# Side-chain swaps in a minibinder against a primase-like DNA-binding domain-containing protein

The binder covered a largely helical surface of a primase-like DNA-binding domain-containing protein from *Hyphomicrobium*, together with adjoining strand and loop residues. The starting design was a 64-residue minibinder that met this surface with two helices and the loop between them.

Target sequence, possibly one domain of the protein: MGDKVEELGWQVATFAADRLHPDEYSCVGSSAVWEAYLAWCRERHAVPLAFAVFHNEFEKVAEAVGMKRRQVGAHVNYDGVRVESTVTA

Starting binder: SAREARRERLEYALAFYTGLHTLLVRFLEGWPGLSEEEREEQRRAIEELARKIEEARRQLAALA

Computed backbone of the complex, before any changes:
């Protein structure tokens, strides 16, 4: 069944709906997005996707909503978005 | 100007939320394998996005 990727895409899109906010003057790195995703999964008592799987699905979401992707060395940054993290102490 | 900058931010936000809303609606309509709990979660997210879209539209209208 080759639909795992599509099923996983809805989860990542839901994460984006919950934690991402448009902010034309912000950017966020892929590691910060990953950490926010892990926190989101913990709050929902869900087992997170492997990083590579999450990243591939998140790239599709980013493209669909118009985040500008920039490769910065070994890291990826997304412009025009801020990520809501879990409670900070 | 501050008004023009605010309009641009609201237009960007509207496009962002609309894109995400469209994506989630397509997943909900196109993926029959979701459990009822998963469907309800997506419905809540879609409704929240709809509220954000309406708020952005309302603020843009106020800028006339």
């Amino acid at each position: 069944m080759g639909d795992k990727v599509e099923e996983l895409g809805w989860q990542v899109a839901t994460f984006a709906a919950d934690r991402l906010h448009p902010d034309e003057y912000s950017c966020v790195g892929s590691s910060a997005v990953w950490e926010a995703y892990l926190a989101w999964c913990r709050e929902r008592h869900a087992v997170p996707l492997a990083f590579a799987v999450f990243h591939n699905e998140f790239e599709k979401v980013a493209e669909a909503v118009g985040m500008k992707r920039r490769q910065v060395g070994a890291h990826v940054n997304y412009d025009g978005v801020r990520v809501e993290s879990t409670v900070t102490a | 100007s501050a008004r023009e900058a605010r309009r641009e931010r609201l237009e960007y936000a509207l496009a962002f939320y609309t894109g995400l809303h469209t994506l989630l609606v397509r997943f909900l309509e196109g993926w029959p394998g979701l459990s009822e709990e998963e469907r309800e979660e997506q419905r809540r997210a879609i409704e929240e996005l709809a509220r954000k879209i309406e708020e952005a539209r309302r603020q843009l209208a106020a800028l006339a």

All structures and effects on binding were computational predictions, not measurements. In each trial, a script made swaps in the template, the best binder up to that point.

## Trial 1

Tyr12 to Gly was paired with Glu38 to Ile. Tyr12, in helix 1, had touched target Pro22, Glu24 and Gly80 and hydrogen-bonded to the Gly80 backbone, while Glu38, in helix 2, lay against target Trp10.

The variant scored below the template. Ile38 still met target Trp10, although binder Leu34 no longer did, and Gly12 made no lasting contact. Losing the tyrosine was the likelier cause, particularly as glycine also tends to destabilize helices.

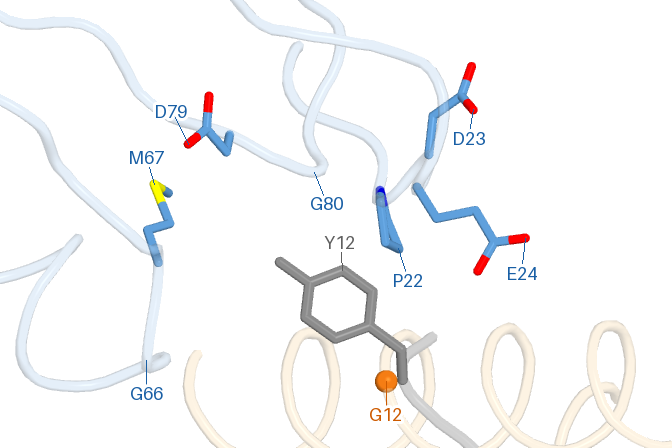
Tyr12 to Gly, with the old side chain in gray, the new residue in orange and target residues including Pro22, Glu24 and Gly80 in blue. Dashes in these pictures mark polar contacts in a single prediction; some don't hold up in repeat predictions, and the text doesn't count them.

## Trial 2

Helix 1 received Glu8 to Arg and Phe16 to Trp. Glu8 had sat near the like-charged target Glu24, and Phe16 against target Pro22, Val65, Met67 and Val81.

This design scored above the template and replaced it. Trp16 kept those contacts and added target Leu20 and His21, while Arg8 only grazed Glu24. Relief of charge repulsion, the broader ring or both may have helped.

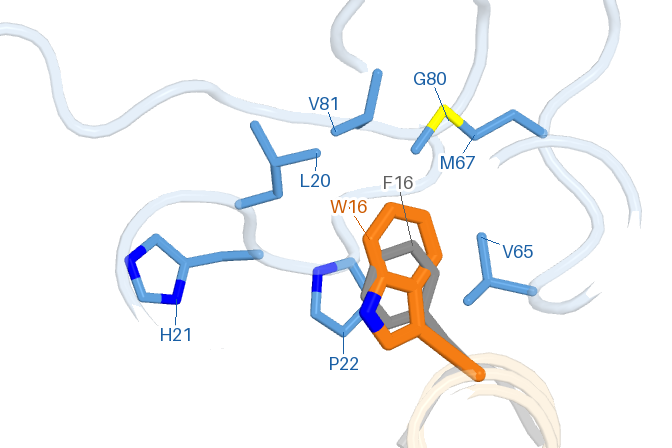
Phe16 to Trp among target Leu20, His21, Pro22, Val65, Met67 and Val81.

## Trial 3

The swaps were Tyr17 to Ala and Leu20 to Ile, both in helix 1. Tyr17 had rested on target Pro22, and binder Leu20 on target Ala13, Ala16, Ala17 and Val65.

The pair scored far below the template. The binder could not be placed reliably, so there were no contacts to show which swap was responsible.

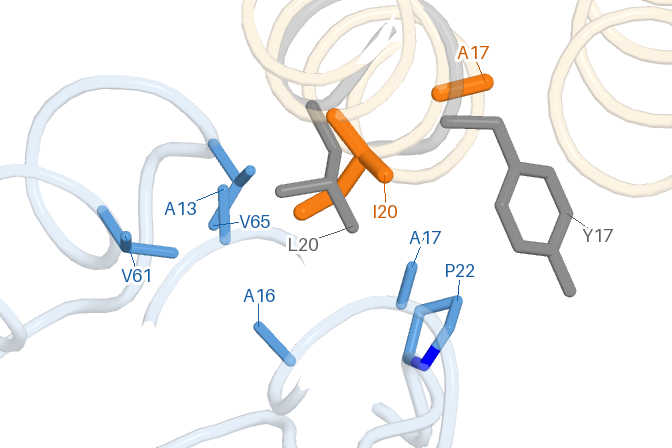
Leu20 to Ile and Tyr17 to Ala, with target Ala13, Ala16, Ala17, Pro22 and Val65.

## Trial 4

Glu41 to Asp shortened a helix 2 residue that touched target Thr14 and formed a salt bridge with target Arg44.

It scored about level with the template and was not kept. Asp41 lost Thr14 but preserved the salt bridge, suggesting that the acid's length mattered little.

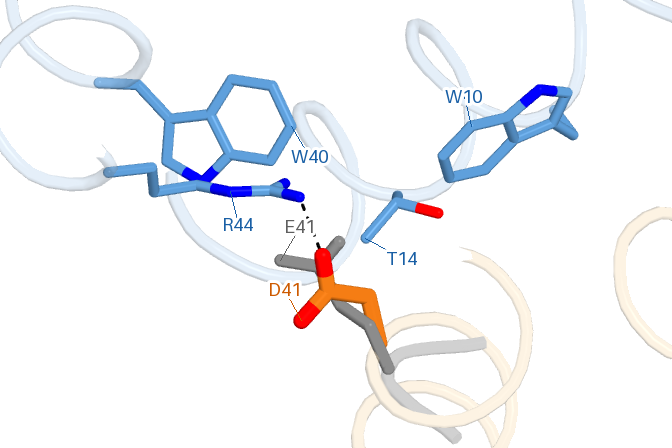
Glu41 to Asp beside target Thr14, Trp40 and Arg44.

## Trial 5

Ala13 to Lys lengthened a helix 1 side chain that lay against target Pro22.

The result was essentially a tie, and the template stayed. Lys13 still touched Pro22, and binder Leu23 gained target Ala64. The position apparently had room for a long, charged residue.

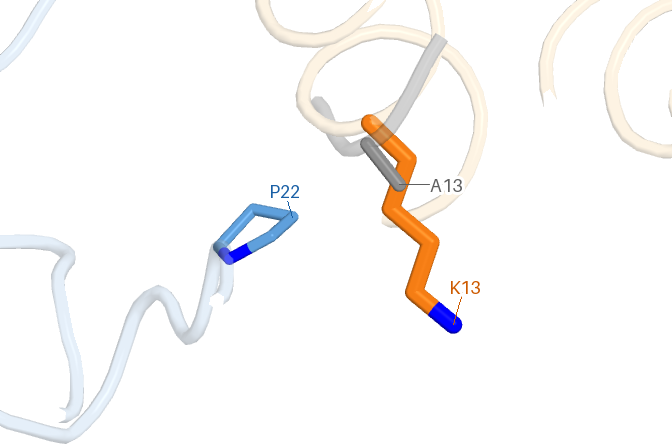
Ala13 to Lys next to target Pro22.

## Trial 6

In helix 2, Glu38 to Asp accompanied Lys52 to Arg. Glu38 had contacted target Trp10, while Lys52 only brushed target Ala17 and His21.

Scoring on a par with the template, the variant was set aside. Asp38 retained Trp10, Arg52 hydrogen-bonded to the target Ala17 backbone, and binder Glu41 came near the like-charged target Asp18. These effects may have been small or offset each other.

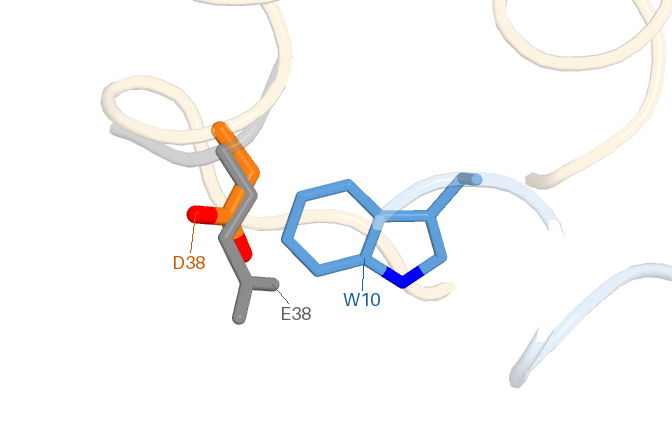
Glu38 to Asp alongside target Trp10.

## Trial 7

Ala13 to Lys was combined with Trp16 to Leu. Both old residues had touched target Pro22, and Trp16 also reached target Leu20, His21, Val65, Met67 and Val81.

The combination scored far below the template. The binder docked differently, with Lys13 at target Glu6 and Leu16 at target Trp10. Since Lys13 alone had been neutral, losing the aromatic ring at position 16 was the probable cause.

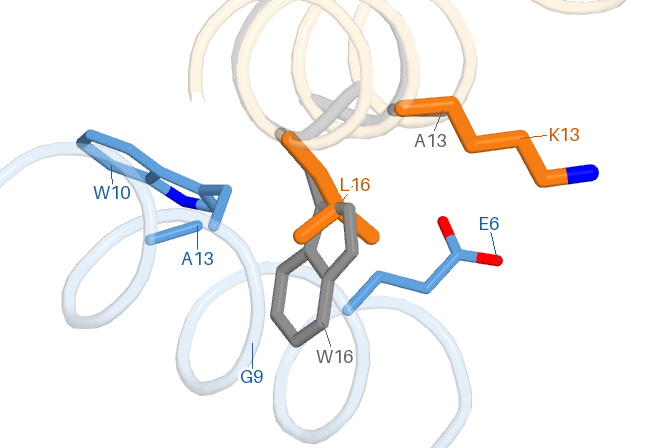
Trp16 to Leu and Ala13 to Lys near target Glu6 and Trp10, with the old binder laid onto the new pose.

## Trial 8

Neighbors in helix 1 were swapped, Gly19 to Leu and Leu20 to Ile. Gly19 had skimmed target Ala64, and binder Leu20 had covered target Ala13, Ala16, Ala17 and Val65.

This variant scored far below the template, and its position on the target was uncertain. Added bulk at position 19 or altered branching at position 20 could have disrupted the fit.

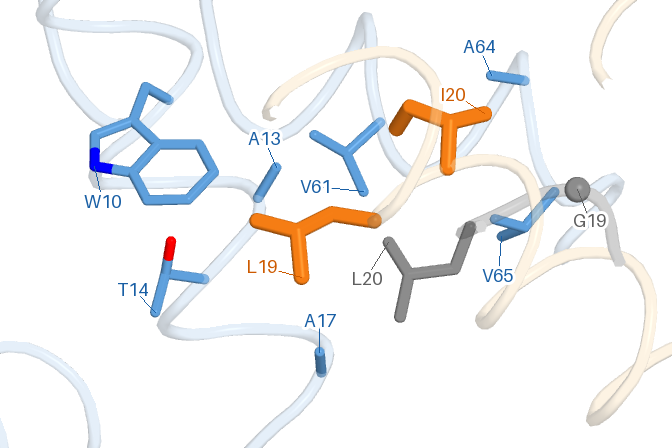
Leu20 to Ile and Gly19 to Leu, with target Ala13, Ala17, Val61, Ala64 and Val65.

## Trial 9

Tyr12 to Lys replaced the side chain that spanned target Pro22, Glu24 and Gly80 and hydrogen-bonded to the Gly80 backbone.

On its own, this swap scored far below the template. Lys12 scarcely reached Glu24, binder Ala13 lost target Pro22, and binder Glu41 lost target Thr14. A complementary charge seemed a poor substitute for tyrosine's ring and hydrogen bond.

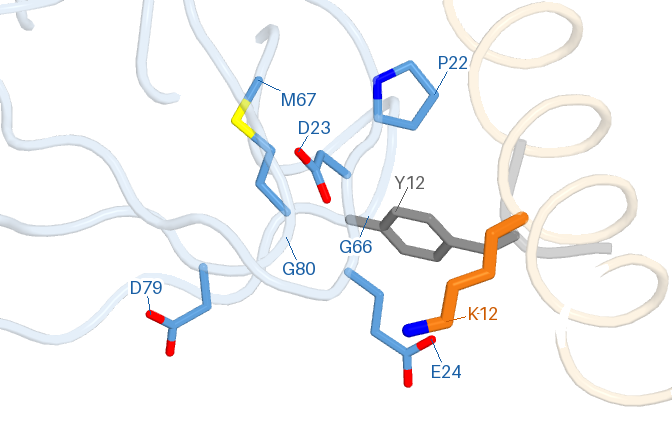
Tyr12 to Lys facing target Pro22, Asp23, Glu24 and Gly80.

## Trial 10

Leu24 to Tyr in helix 1 came with Leu34 to Ile in the loop. The leucines had touched target Ala13 and Trp10, respectively.

The design scored below the template. Tyr24 reached target Trp10, Ala13 and Thr14, hydrogen-bonding to the last, and binder Trp31 gained Trp10. However, binder Ile34 and Glu38 lost Trp10, and binder Glu41 lost Thr14. The larger ring may have won its contacts by displacing its neighbors.

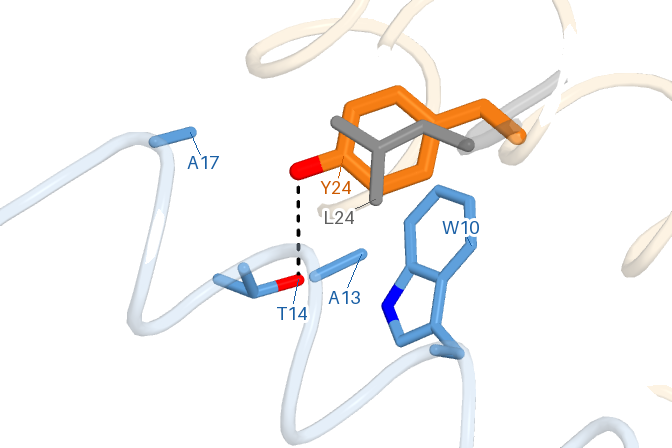
Leu24 to Tyr with target Trp10, Ala13, Thr14 and Ala17.

## Trial 11

Helix 1 took Leu20 to Val and Phe27 to Thr. The leucine had contacted target Ala13, Ala16, Ala17 and Val65, and the phenylalanine target Gly9, Trp10 and Ala13.

Together they scored far below the template. Val20 held only target Ala17 and Val65, and Thr27 only Trp10. Binder Leu23 and Leu24 picked up contacts, but these probably could not offset the looser fit at position 20.

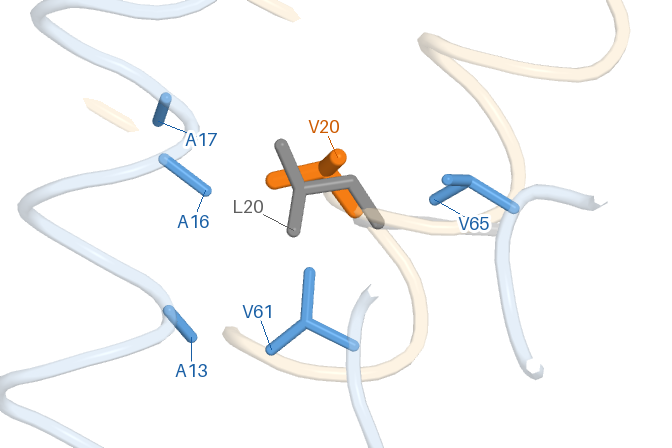
Leu20 to Val opposite target Ala13, Ala16, Ala17 and Val65.

## Trial 12

Leu20 to Ile was tried with Glu41 to Lys. The leucine had occupied the same alanine-rich patch, and Glu41 had touched target Thr14 and paired with target Arg44.

The outcome fell far below the template. Ile20 lost target Ala13 and Ala16, Lys41 put a positive charge beside target Arg44, and binder Tyr12, Phe27 and Glu38 also shed contacts. Both repulsion and poorer packing plausibly contributed. Isoleucine, like valine, branches close to the backbone, and it missed the same alanines.

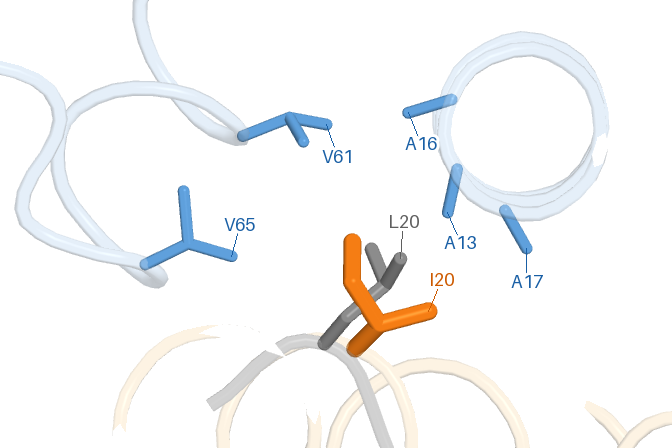
Leu20 to Ile near target Ala13, Ala16, Ala17 and Val65.

## Trial 13

Tyr12 to Val was joined by Ala45 to Gln in helix 2. Tyr12 had engaged target Pro22, Glu24 and Gly80, whereas Ala45 lay just within reach of target Thr14 and Ala17.

These swaps scored below the template. Val12 had no stable contact, binder Ala13 lost target Pro22, and Gln45 remained peripheral. The missing tyrosine again seemed the main cost.

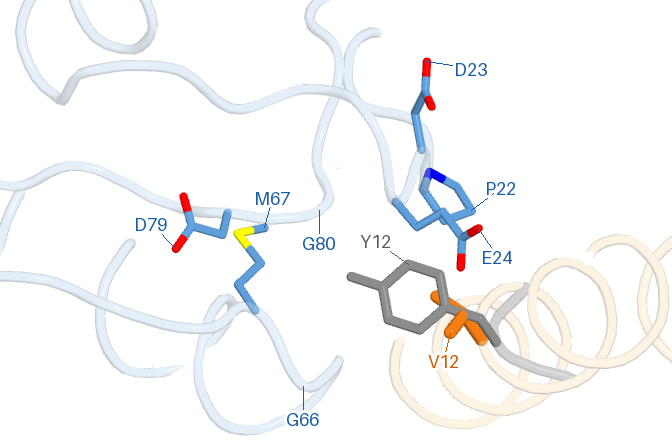
Tyr12 to Val beside target Pro22, Glu24 and Gly80.

## Trial 14

Leu20 to Phe and Glu41 to Phe put a ring on each helix. The leucine had lain over the target's alanine patch and Val65, and the glutamate had met target Thr14 and Arg44.

The variant came in below the template. Phe20 gained target Val61 and Met67 but lost Ala13, and binder Trp16 lost target Val65. Phe41 touched target Thr14, Trp40 and Arg44 but could form no salt bridge. Crowding near Trp16 or the missing charge pair may have outweighed the additions.

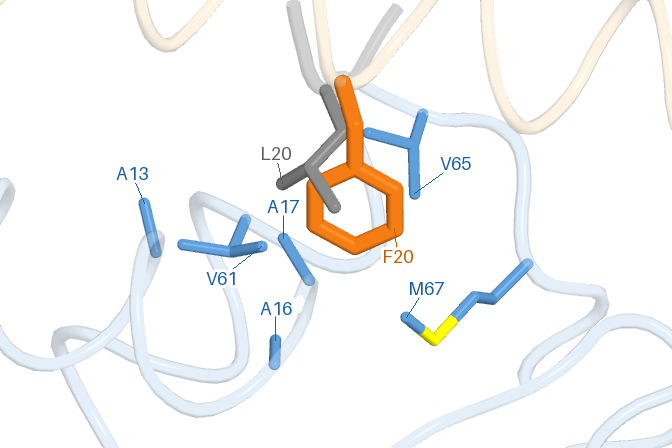
Leu20 to Phe among target Ala16, Ala17, Val61, Val65 and Met67.

## Trial 15

Trp16 to Tyr was made with Phe27 to Ser. Trp16 had contacted target Leu20, His21, Pro22, Val65, Met67 and Val81, and Phe27 target Gly9, Trp10 and Ala13.

The design scored about the same as the template, which was retained. Tyr16 gave up only target Leu20 and His21, and Ser27 kept Trp10. Another aromatic apparently sufficed at position 16. The tolerance of a small residue at position 27 also pointed to Val20 as the larger problem in trial 11.

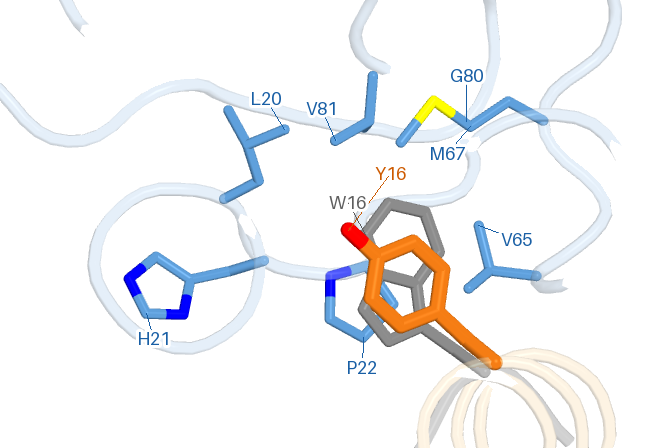
Trp16 to Tyr with target Leu20, His21, Pro22, Val65, Met67 and Val81.

## Trial 16

Gln42 to Ile changed a helix 2 residue lying against target Trp10.

This swap scored above the template and was carried forward. Ile42 met the same tryptophan, while binder Phe27 lost target Ala13, so the contacts alone did not explain the gain. A nonpolar side chain may have suited the indole ring better than an amide.

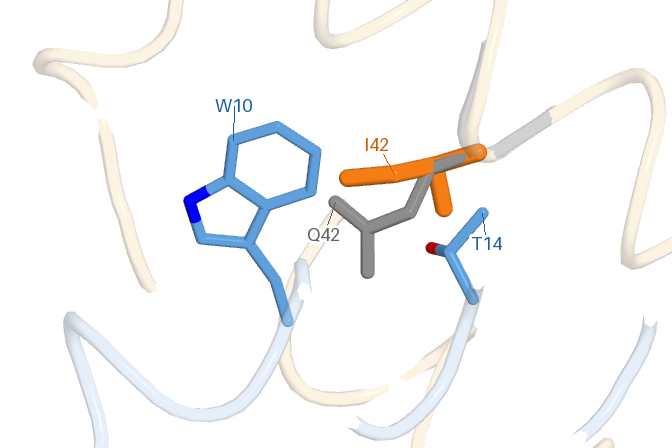
Gln42 to Ile next to target Trp10 and Thr14.

## Trial 17

Phe27 to Tyr was coupled with Trp31 to Leu in the loop. In the new template, Phe27 touched target Glu6, Gly9 and Trp10, while Trp31 touched target Glu6 and Glu7 and hydrogen-bonded to Glu7.

The pair scored above the template and was adopted. Tyr27 lay over target Gly9, Trp10 and Ala13, and Leu31 met target Glu7 and Trp10. Fuller enclosure of Trp10 may have outweighed the lost hydrogen bond, though neither swap was tested alone.

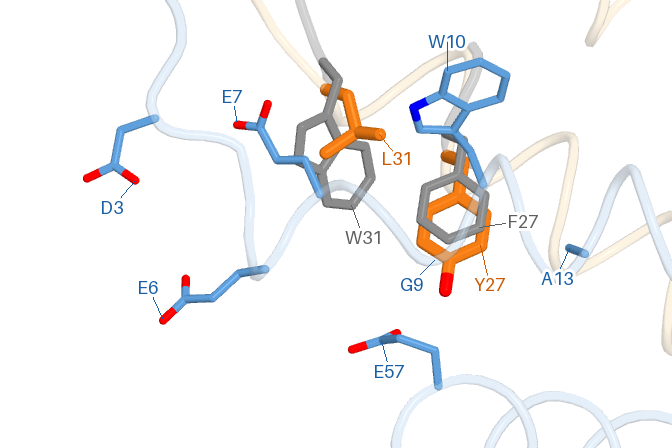
Phe27 to Tyr and Trp31 to Leu, with target Glu6, Glu7, Gly9, Trp10 and Ala13.

## The final design and what the target favored

The best design, from trial 17, scored far above the start and had a confidently predicted interface. It carried Glu8 to Arg, Phe16 to Trp, Phe27 to Tyr, Trp31 to Leu and Gln42 to Ile.

Final binder: SAREARRRRLEYALAWYTGLHTLLVRYLEGLPGLSEEEREEIRRAIEELARKIEEARRQLAALA

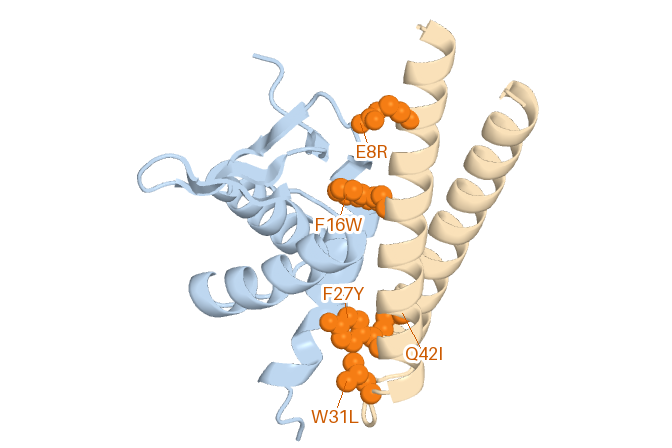
The final complex, with the target in pale blue, the binder in pale orange and side chains that differ from the start as orange spheres.

The predictions favored three anchors on binder helix 1: tyrosine at position 12, hydrogen-bonded to the target Gly80 backbone; an aromatic at 16, against target Pro22, Val65, Met67 and Val81; and leucine at 20, over the target's alanine patch. Every replacement of that leucine scored lower, although each came with another swap.

Around target Trp10, they favored binder Ile42 and the combination of Tyr27 and Leu31, with leucines retained at 24 and 34. Either acid served at binder position 41, opposite target Arg44, and replacing the acid at 8, near target Glu24, may have helped.

The predictions argued against removing the ring at binder position 12 or 16 and, less directly, against β-branched or bulkier residues at 20 and a positive charge at 41. Added contacts brought no predicted advantage when these anchors were disturbed.